A phenylalanine on a helix of the target, a nucleotidyltransferase domain-containing protein from the Terrabacteria group, presents its ring to the CDR1 and CDR2 loops of a nanobody. All structures and binding effects described here are model predictions, and experiments might show something different.

Target sequence: MSSEKGKGEQVATKLPEGDLLQRILEKIVRGYAPERVILFGSYAYGEPRPESDIDLLIIKETERRPLERWVELKRLLRDRNRLIAVSPLVYTPEEVRERLAMGDMFLEEVLKSGEVLYERPSGSRQ

Starting nanobody: EVQLVESGGGLVQAGGSLRLSCVASGIDLYHSPMAWYRQPPGNERDWVATIFARFTYLADSVKGRFTVSRDNAKNTLYLQMNSLEPEDTATYYCWDLPPFIWGQGTLVTVSS

Modelled complex:
Amino acid sequence: MSSEKGKGEQVATKLPEGDLLQRILEKIVRGYAPERVILFGSYAYGEPRPESDIDLLIIKETERRPLERWVELKRLLRDRNRLIAVSPLVYTPEEVRERLAMGDMFLEEVLKSGEVLYERPSGSRQ
Amino acid sequence: EVQLVESGGGLVQAGGSLRLSCVASGIDLYHSPMAWYRQPPGNERDWVATIFARFTYLADSVKGRFTVSRDNAKNTLYLQMNSLEPEDTATYYCWDLPPFIWGQGTLVTVSS
């Protein structure tokens, strides 16, 4: 299920090369319905090696507790045949704003230099 | 519930070193971005460092002098502080955005 035209506008993204990222992104968009998915780390701005994690910042409006979000994502992305780990981080839009307001340069770097893989098409969402 | 307990502060002369520890419970440190903040006397809290998975970030004011690390087996976050200066005097806190609770902190006093 890769690179199909006409899959709907929920997948309005640029993807790095590789069908793996496309499949992961499709699982996240269809199964979790996030506001935004951002690739960071070596796959976004470094030199990935075979053992490198795929690092994703997932921005999602939710009332779930942080541990519950993480568990939901890990279950959704479970794939015993995949050798490359996916390392998800799930924040709400407000949590992103709060951490940035406190001066966190990690999150600032992710938002500035990361690759936006998906953004929900909504003009009034945030 | 997440609980964070900082320790390792104390009085040290300028140029000295300290290692701060933050013992966490209720959270897996590898999968959560953890941060060190500090609050100088009479001032607001400032961000010092963040560690998440294999990534580390440091404030410009401490680059080259501080290192952040973690021991996942002990669920403990560390801040190694070298070449301490009087302006490093502050109460140091570890913090994770969810669940949004600050600990009591650990006081570092750097004397001239």
């Amino acid at each position: 299920m890769s690179s199909e035209k006409g899959k709907g506008e929920q997948v309005a993204t640029k993807l790095p090369e590789g069908d793996l990222l496309q499949r992961i992104l499709e699982k996240i968009v269809r199964g979790y319905a996030p506001e935004r998915v951002i690739l960071f780390g070596s796959y976004a701005y470094g030199e990935p090696r075979p053992e490198s994690d795929i690092d994703l910042l997932i921005i999602k409006e939710t009332e779930r507790r942080p541990l519950e979000r993480w568990v939901e994502l890990k279950r959704l992305l479970r794939d015993r045949n995949r050798l490359i780990a996916v390392s998800p981080l799930v924040y709400t839009p407000e949590e992103v704003r709060e951490r940035l307001a406190m001066g966190d340069m990690f999150l600032e770097e992710v938002l500035k230099s990361g690759e936006v893989l998906y953004e929900r098409p909504s003009g009034s969402r945030q | 519930e997440v609980q964070l307990v900082e320790s390792g502060g104390g009085l040290v002369q300028a140029g000295g070193s300290l290692r701060l520890s933050c013992v966490a419970s209720g959270i897996d440190l590898y999968h959560s971005p953890m941060a060190w903040y500090r609050q100088p006397p009479g001032n607001e809290r400032d961000w010092v460092a963040t560690i998440f998975a294999r990534f580390t970030y440091l404030a410009d004011s401490v680059k080259g002098r501080f290192t952040v690390s973690r021991d996942n087996a002990k669920n403990t976050l560390y801040l190694q502080m070298n070449s301490l200066e009087p302006e490093d005097t502050a109460t140091y806190y570890c913090w994770d955005l969810p669940p949004f609770i600050w600990g009591q902190g650990t006081l570092v006093t750097v004397s001239s």

Residues are numbered sequentially along each chain, not by an antibody scheme. The phenylalanine is target F106, and in the starting complex it meets binder P33, T50, F52 and Y57. CDR2 also reaches the target's F40, G41, D53 and D55. CDR3 lies against target P66, Y91 and the helical stretch from E95 to R99, while framework residues cover target M102 to M105.

The first mutant, P99H in CDR3, is predicted to impair binding. Binder P99 has no lasting contact with the target, and the histidine version cannot be placed on the site with confidence, so no lost contact explains the result. Proline restricts the backbone, and the starting form of the loop may depend on that restraint. The starting design is retained.

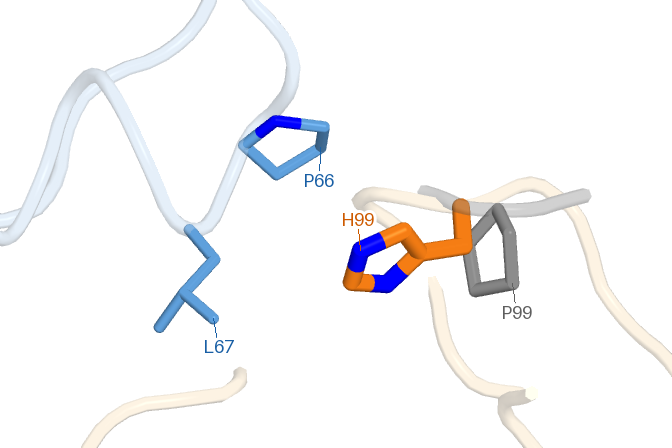
P99H laid onto the earlier pose near target P66 and L67, with the old side chain in gray, the new one in orange and target residues in blue. In every panel, a dashed line is a polar contact in that particular model; a bond that most other predictions lack is treated as absent in the text.

R54T/Y57H, a pair of CDR2 mutations, is predicted to bind more weakly than the starting design. Binder R54 forms salt bridges with target D53 and D55, and binder Y57 rests against target F106 and E109. Threonine cannot supply the positive charge, and histidine offers a smaller, more polar ring. The mutant has no reliable pose, and either change, or both, could be responsible. Neither is kept.

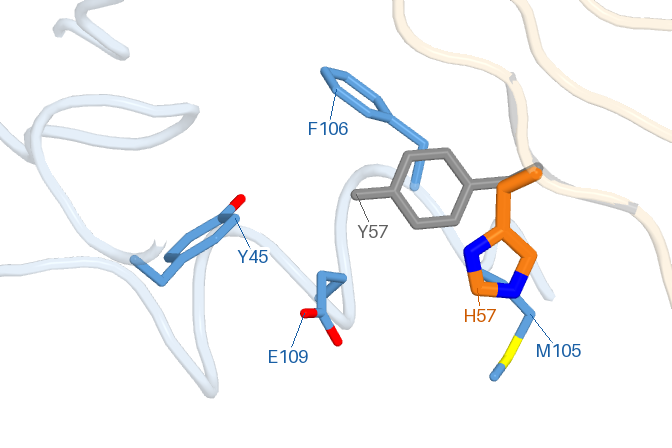
Y57H laid onto the earlier pose, with target Y45, M105, F106 and E109.

With A35F/P98F, predicted affinity falls sharply. Binder A35 in CDR1 only grazes target R99, whereas P98 in CDR3 sits against target P66, Y91 and E95. The model finds no convincing arrangement once both are phenylalanine. The two large rings may crowd the interface, and removing the proline may reshape CDR3, but these effects cannot be separated. The pair is discarded.

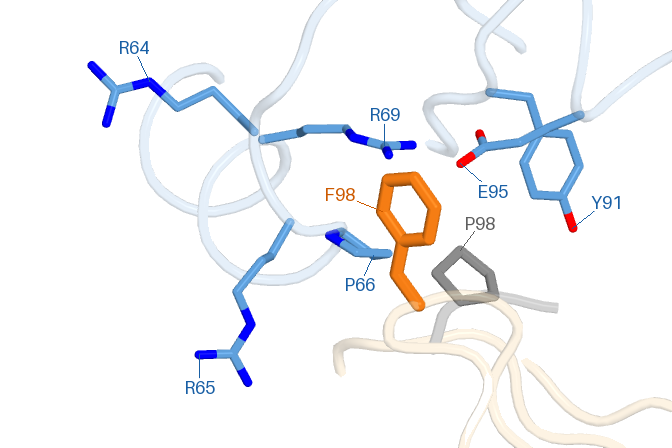
P98F with the surrounding target residues, including P66, R69, Y91 and E95.

S32P in CDR1 is predicted to improve binding. Neither the serine nor the proline holds a contact with the target, and the differences appear elsewhere. Binder Y30 replaces H31 against target W70, binder F52 gains contact with target D55, and framework W47 forms a backbone-to-backbone hydrogen bond with target M102. Two hydrogen bonds disappear, from the backbone of binder P33 to target R99 and from binder T50 to target D104.

A plausible reading is that a second proline beside P33 stiffens CDR1 in a shape that seats the neighboring residues better. The S32P mutant becomes the best design so far, and the mutation is carried forward.

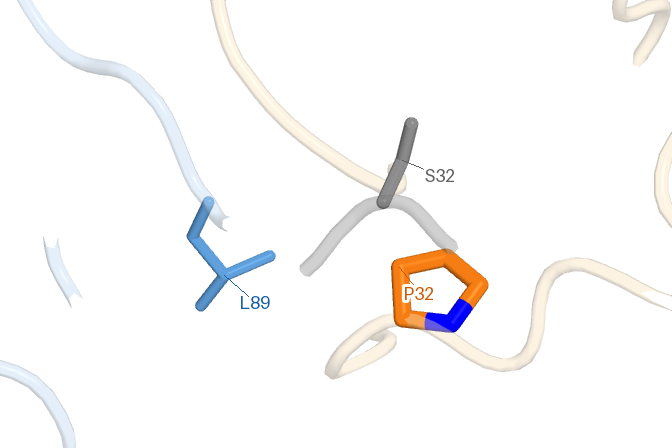
S32P shown with target L89.

On this background, the CDR2 mutation F52V ranks far worse. The ring of binder F52 lies against target F40, D55 and F106, and with valine the complex is no longer confidently modelled. Valine is hydrophobic but short and branched near the backbone, so it probably cannot span the space between the two target phenylalanines. F52 stays.

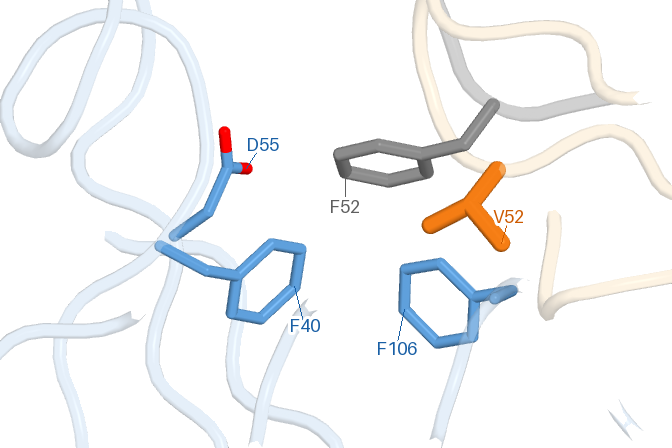
F52V with target F40, D55 and F106.

P33F in CDR1 is predicted to impair binding severely. Binder P33 fits against target L89 and F106, a nonpolar surface that might seem suited to an aromatic side chain. The phenylalanine mutant, however, yields no dependable pose. The space may admit only a compact residue, or the loop may need the rigidity of proline, and P33 is retained.

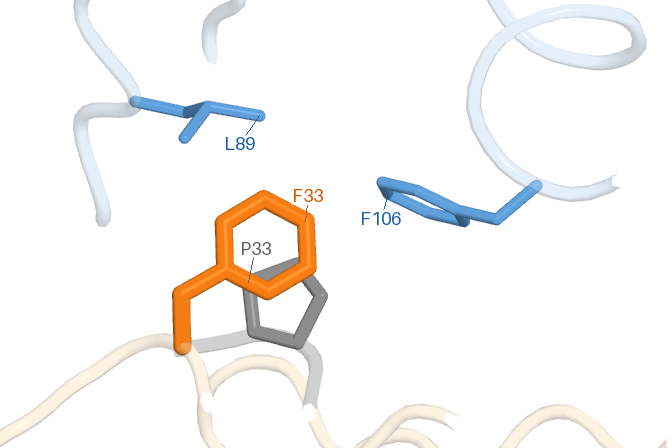
P33F with target L89 and F106.

Predicted affinity is essentially unchanged by F100M in CDR3. In the best design so far, binder F100 lies along target E95, E98 and R99, and methionine keeps only the contact with R99. These charged side chains offer a ring little more than their aliphatic stems, which may be why a smaller footprint costs so little. The mutation is not adopted at this point.

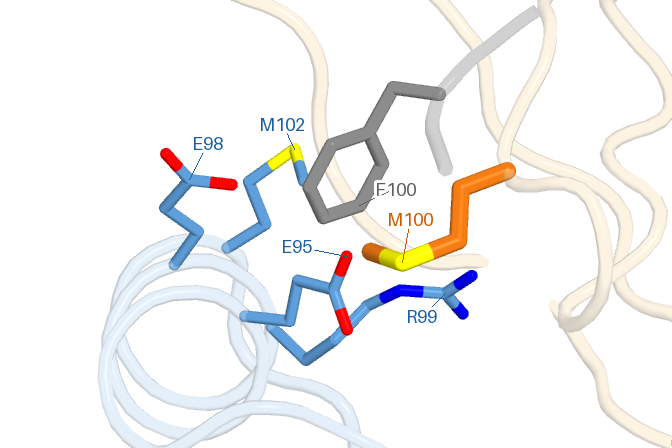
F100M with target E95, E98, R99 and M102.

The F52I mutant is predicted to bind much more weakly than the best design so far. Isoleucine is larger than valine and strongly hydrophobic, yet no trustworthy pose emerges to replace the contacts of binder F52 with target F40, D55 and F106. Hydrophobicity alone therefore seems insufficient, and the reach and flat face of the ring are likely to matter. The mutation is rejected.

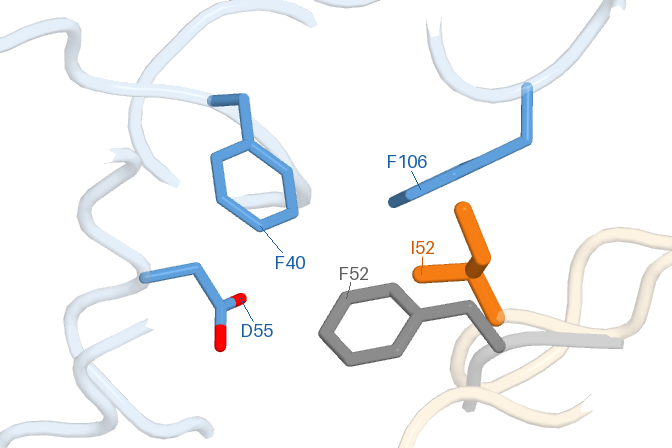
F52I laid onto the earlier pose, with target F40, D55 and F106.

T50Y, also in CDR2, brings a large fall in predicted affinity. Binder T50 touches target F106, and the tyrosine version cannot be positioned reliably. Although tyrosine could in principle stack with that ring, it is much bulkier than threonine and probably finds no room where the two proteins approach so closely. T50 is kept.

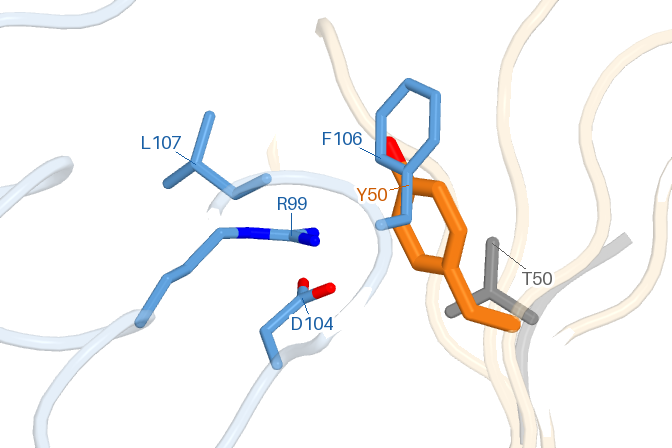
T50Y laid onto the earlier pose, with target R99, D104, F106 and L107.

R54F ranks about level with the best design so far. In this design, binder R54 no longer makes its original salt bridges and instead lies against target R49, close to another positive charge. Phenylalanine removes that pairing but finds no stable partner, and binder F100 loses its contacts with target E95 and R99. Relief of repulsion may offset the lost contacts, or this CDR2 position may simply contribute little in the present pose. The arginine remains.

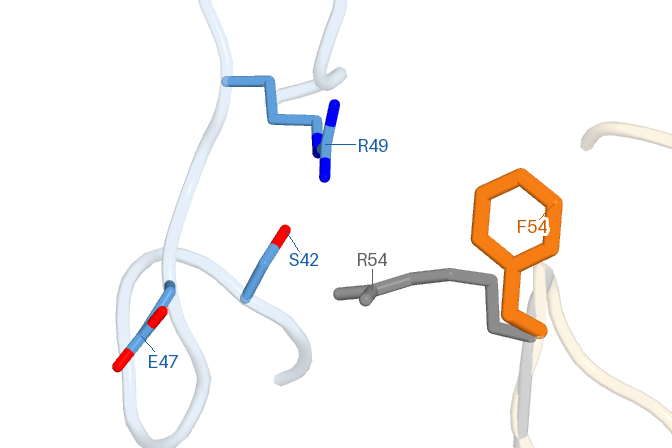
R54F with target S42, E47 and R49.

F52N is predicted to weaken binding greatly. It replaces the ring that meets target F40, D55 and F106 with a small polar amide, and the model cannot settle on a bound arrangement. Asparagine could conceivably hydrogen bond to the aspartate, but like valine and isoleucine it lacks a broad aromatic surface for the two phenylalanines. The mutation is dropped.

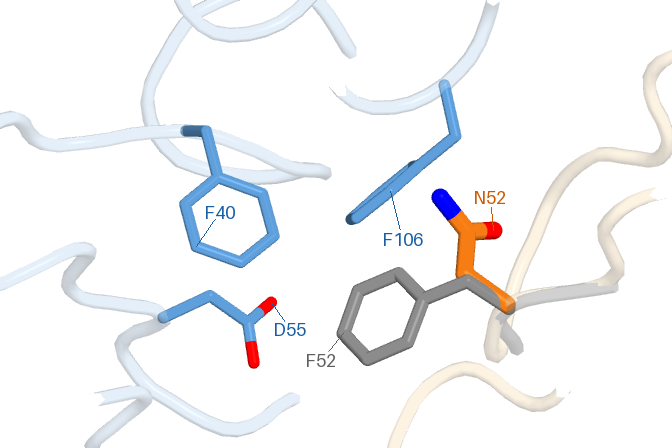
F52N laid onto the earlier pose, with target F40, D55 and F106.

Predicted affinity falls with L58W in CDR2. Binder L58 only brushes target M105, and tryptophan makes no persistent contact despite its size. At a distance, binder F100 loses its contact with target E95. The added bulk gains nothing at the interface, although the contacts do not clearly explain the decline. The design carrying S32P alone is still the best so far.

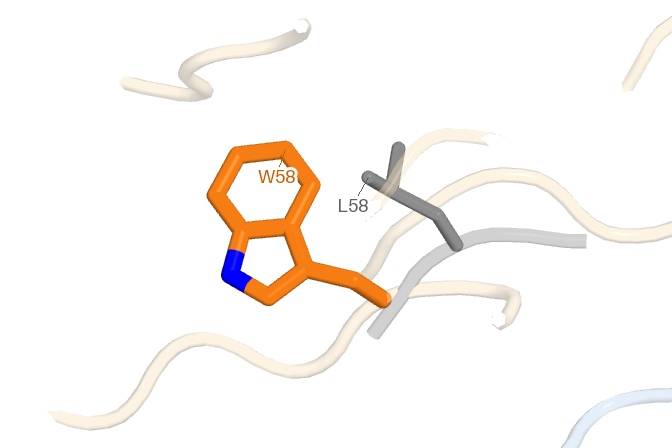
L58W, with no target residue close enough to be drawn.

The CDR3 mutation L97F is predicted to bind more tightly. Binder L97 makes only marginal contact with target R99 in the best design so far, whereas phenylalanine reaches L89 and Y91 on a target strand. The pose shifts as well. Binder H31 meets target D53 and binder F100 moves from target R99 to P66, while binder Y30 leaves target W70 and binder P98 leaves target E95.

The gain plausibly comes from giving a poorly engaged position a ring that can cover a hydrophobic and aromatic patch, though the rearrangement may also contribute. S32P/L97F is now the best design so far.

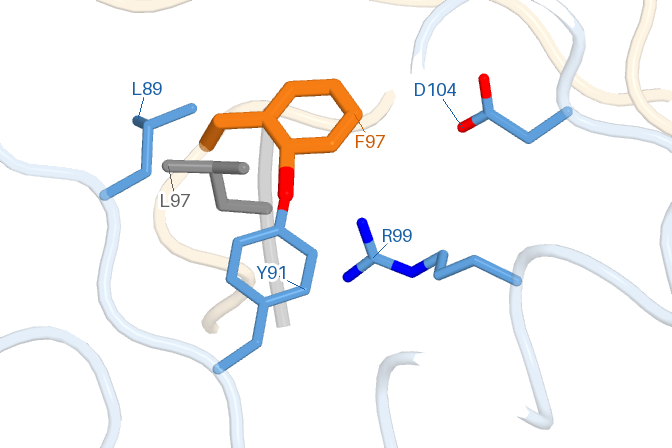
L97F with target L89, Y91, R99 and D104.

In the shifted complex, F52A ranks far worse. Binder F52 now contacts target G41 in addition to F40, D55 and F106, and cutting it back to a methyl group leaves no credible pose. Alanine is unlikely to clash with anything, so the result suggests that the ring's own contribution is what is missed. The mutation is not carried forward.

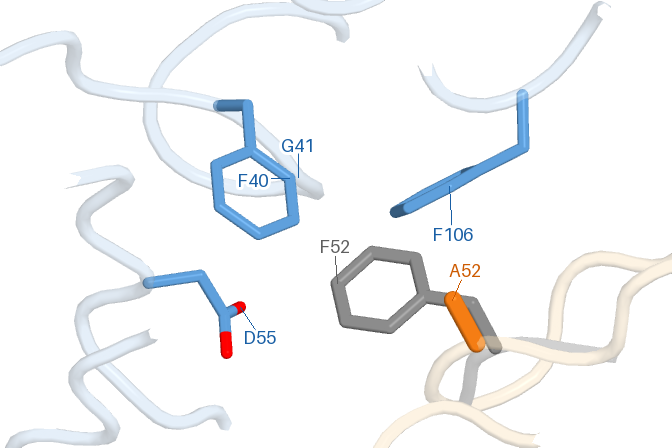
F52A laid onto the earlier pose, with target F40, G41, D55 and F106.

F52N, this time added to S32P/L97F, is again predicted to impair binding heavily. The ring against target F40, G41, D55 and F106 is removed, and the placement of the mutant is as uncertain as before. The new CDR3 contacts apparently cannot compensate for losing this CDR2 anchor, and F52 is retained.

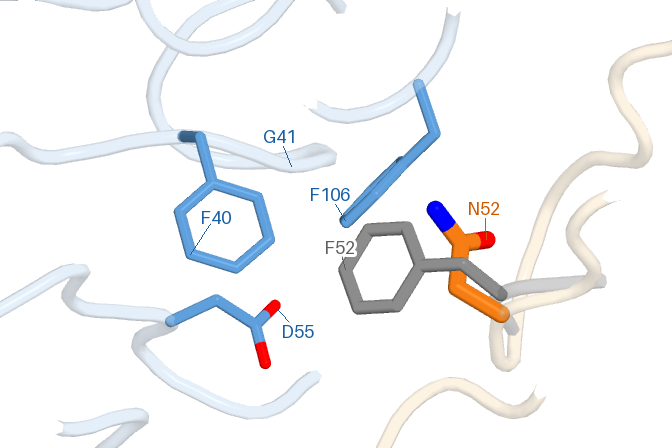
F52N laid onto the pose of S32P/L97F, with target F40, G41, D55 and F106.

Predicted affinity rises with the CDR3 pair P99H/F100M. Binder P99 only skims target P66, and histidine lightly touches P66, L67 and W70. Binder F100 contacts target P66, while the more flexible methionine also reaches Y91 and E95. Nearby, binder F97 trades its packing against target Y91 for a backbone hydrogen bond to that residue and gains contact with target D104. Binder H31 loses target D53.

Earlier, P99H alone ranked worse and F100M alone made no appreciable difference, but both were tested before L97F shifted the pose. The improvement could reflect the new setting, cooperation between the two mutations, or both, so neither can be credited individually. Both are kept.

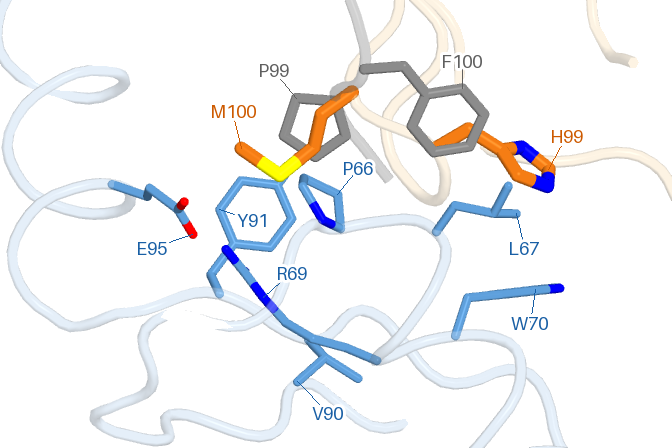
P99H/F100M with nearby target residues, including P66, L67, W70, Y91 and E95.

The best design overall is S32P/L97F/P99H/F100M. It ranks far better than the starting nanobody, and its interface is predicted with confidence.

Final nanobody: EVQLVESGGGLVQAGGSLRLSCVASGIDLYHPPMAWYRQPPGNERDWVATIFARFTYLADSVKGRFTVSRDNAKNTLYLQMNSLEPEDTATYYCWDFPHMIWGQGTLVTVSS

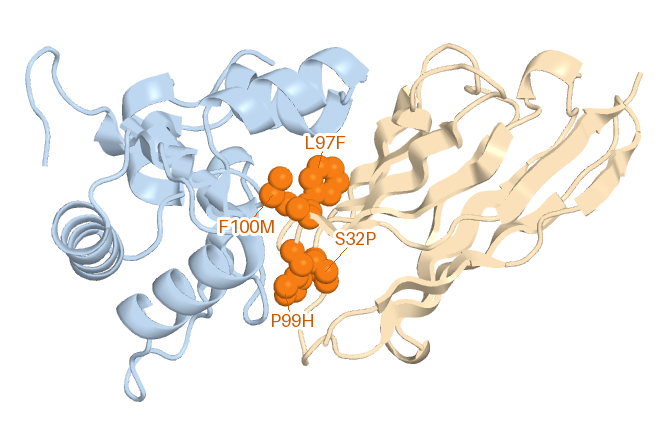
The whole final complex, with the target in pale blue, the binder in pale orange and the side chains that differ from the start as orange spheres.

For this target, the predictions favor a binder that encloses F106 with side chains of well-matched size. The clearest requirement is phenylalanine at binder position 52, spanning target F40, G41, D55 and F106. Smaller aliphatic or polar replacements all rank far worse, and other aromatics are untested. Beside it, the predictions favor compact residues at binder P33 and T50, and proline at 32, which probably acts through loop shape. In CDR3 they favor phenylalanine at 97, against target L89, D104 and F106 with a backbone hydrogen bond to Y91. In that setting they also favor H99 together with M100, facing the region around target P66.

The modelled interface also includes binder Y57, which contacts target F106 and hydrogen bonds to E109. In the framework, W47 covers target M102 to M105, Y37 hydrogen bonds to target R99 and D104, and W102 joins CDR3 residue W95 against target R99. None of these binder residues is tested on its own. The predictions argue against shrinking binder position 52, placing large rings at 33, 50 or 58, and making the paired changes A35F/P98F or R54T/Y57H.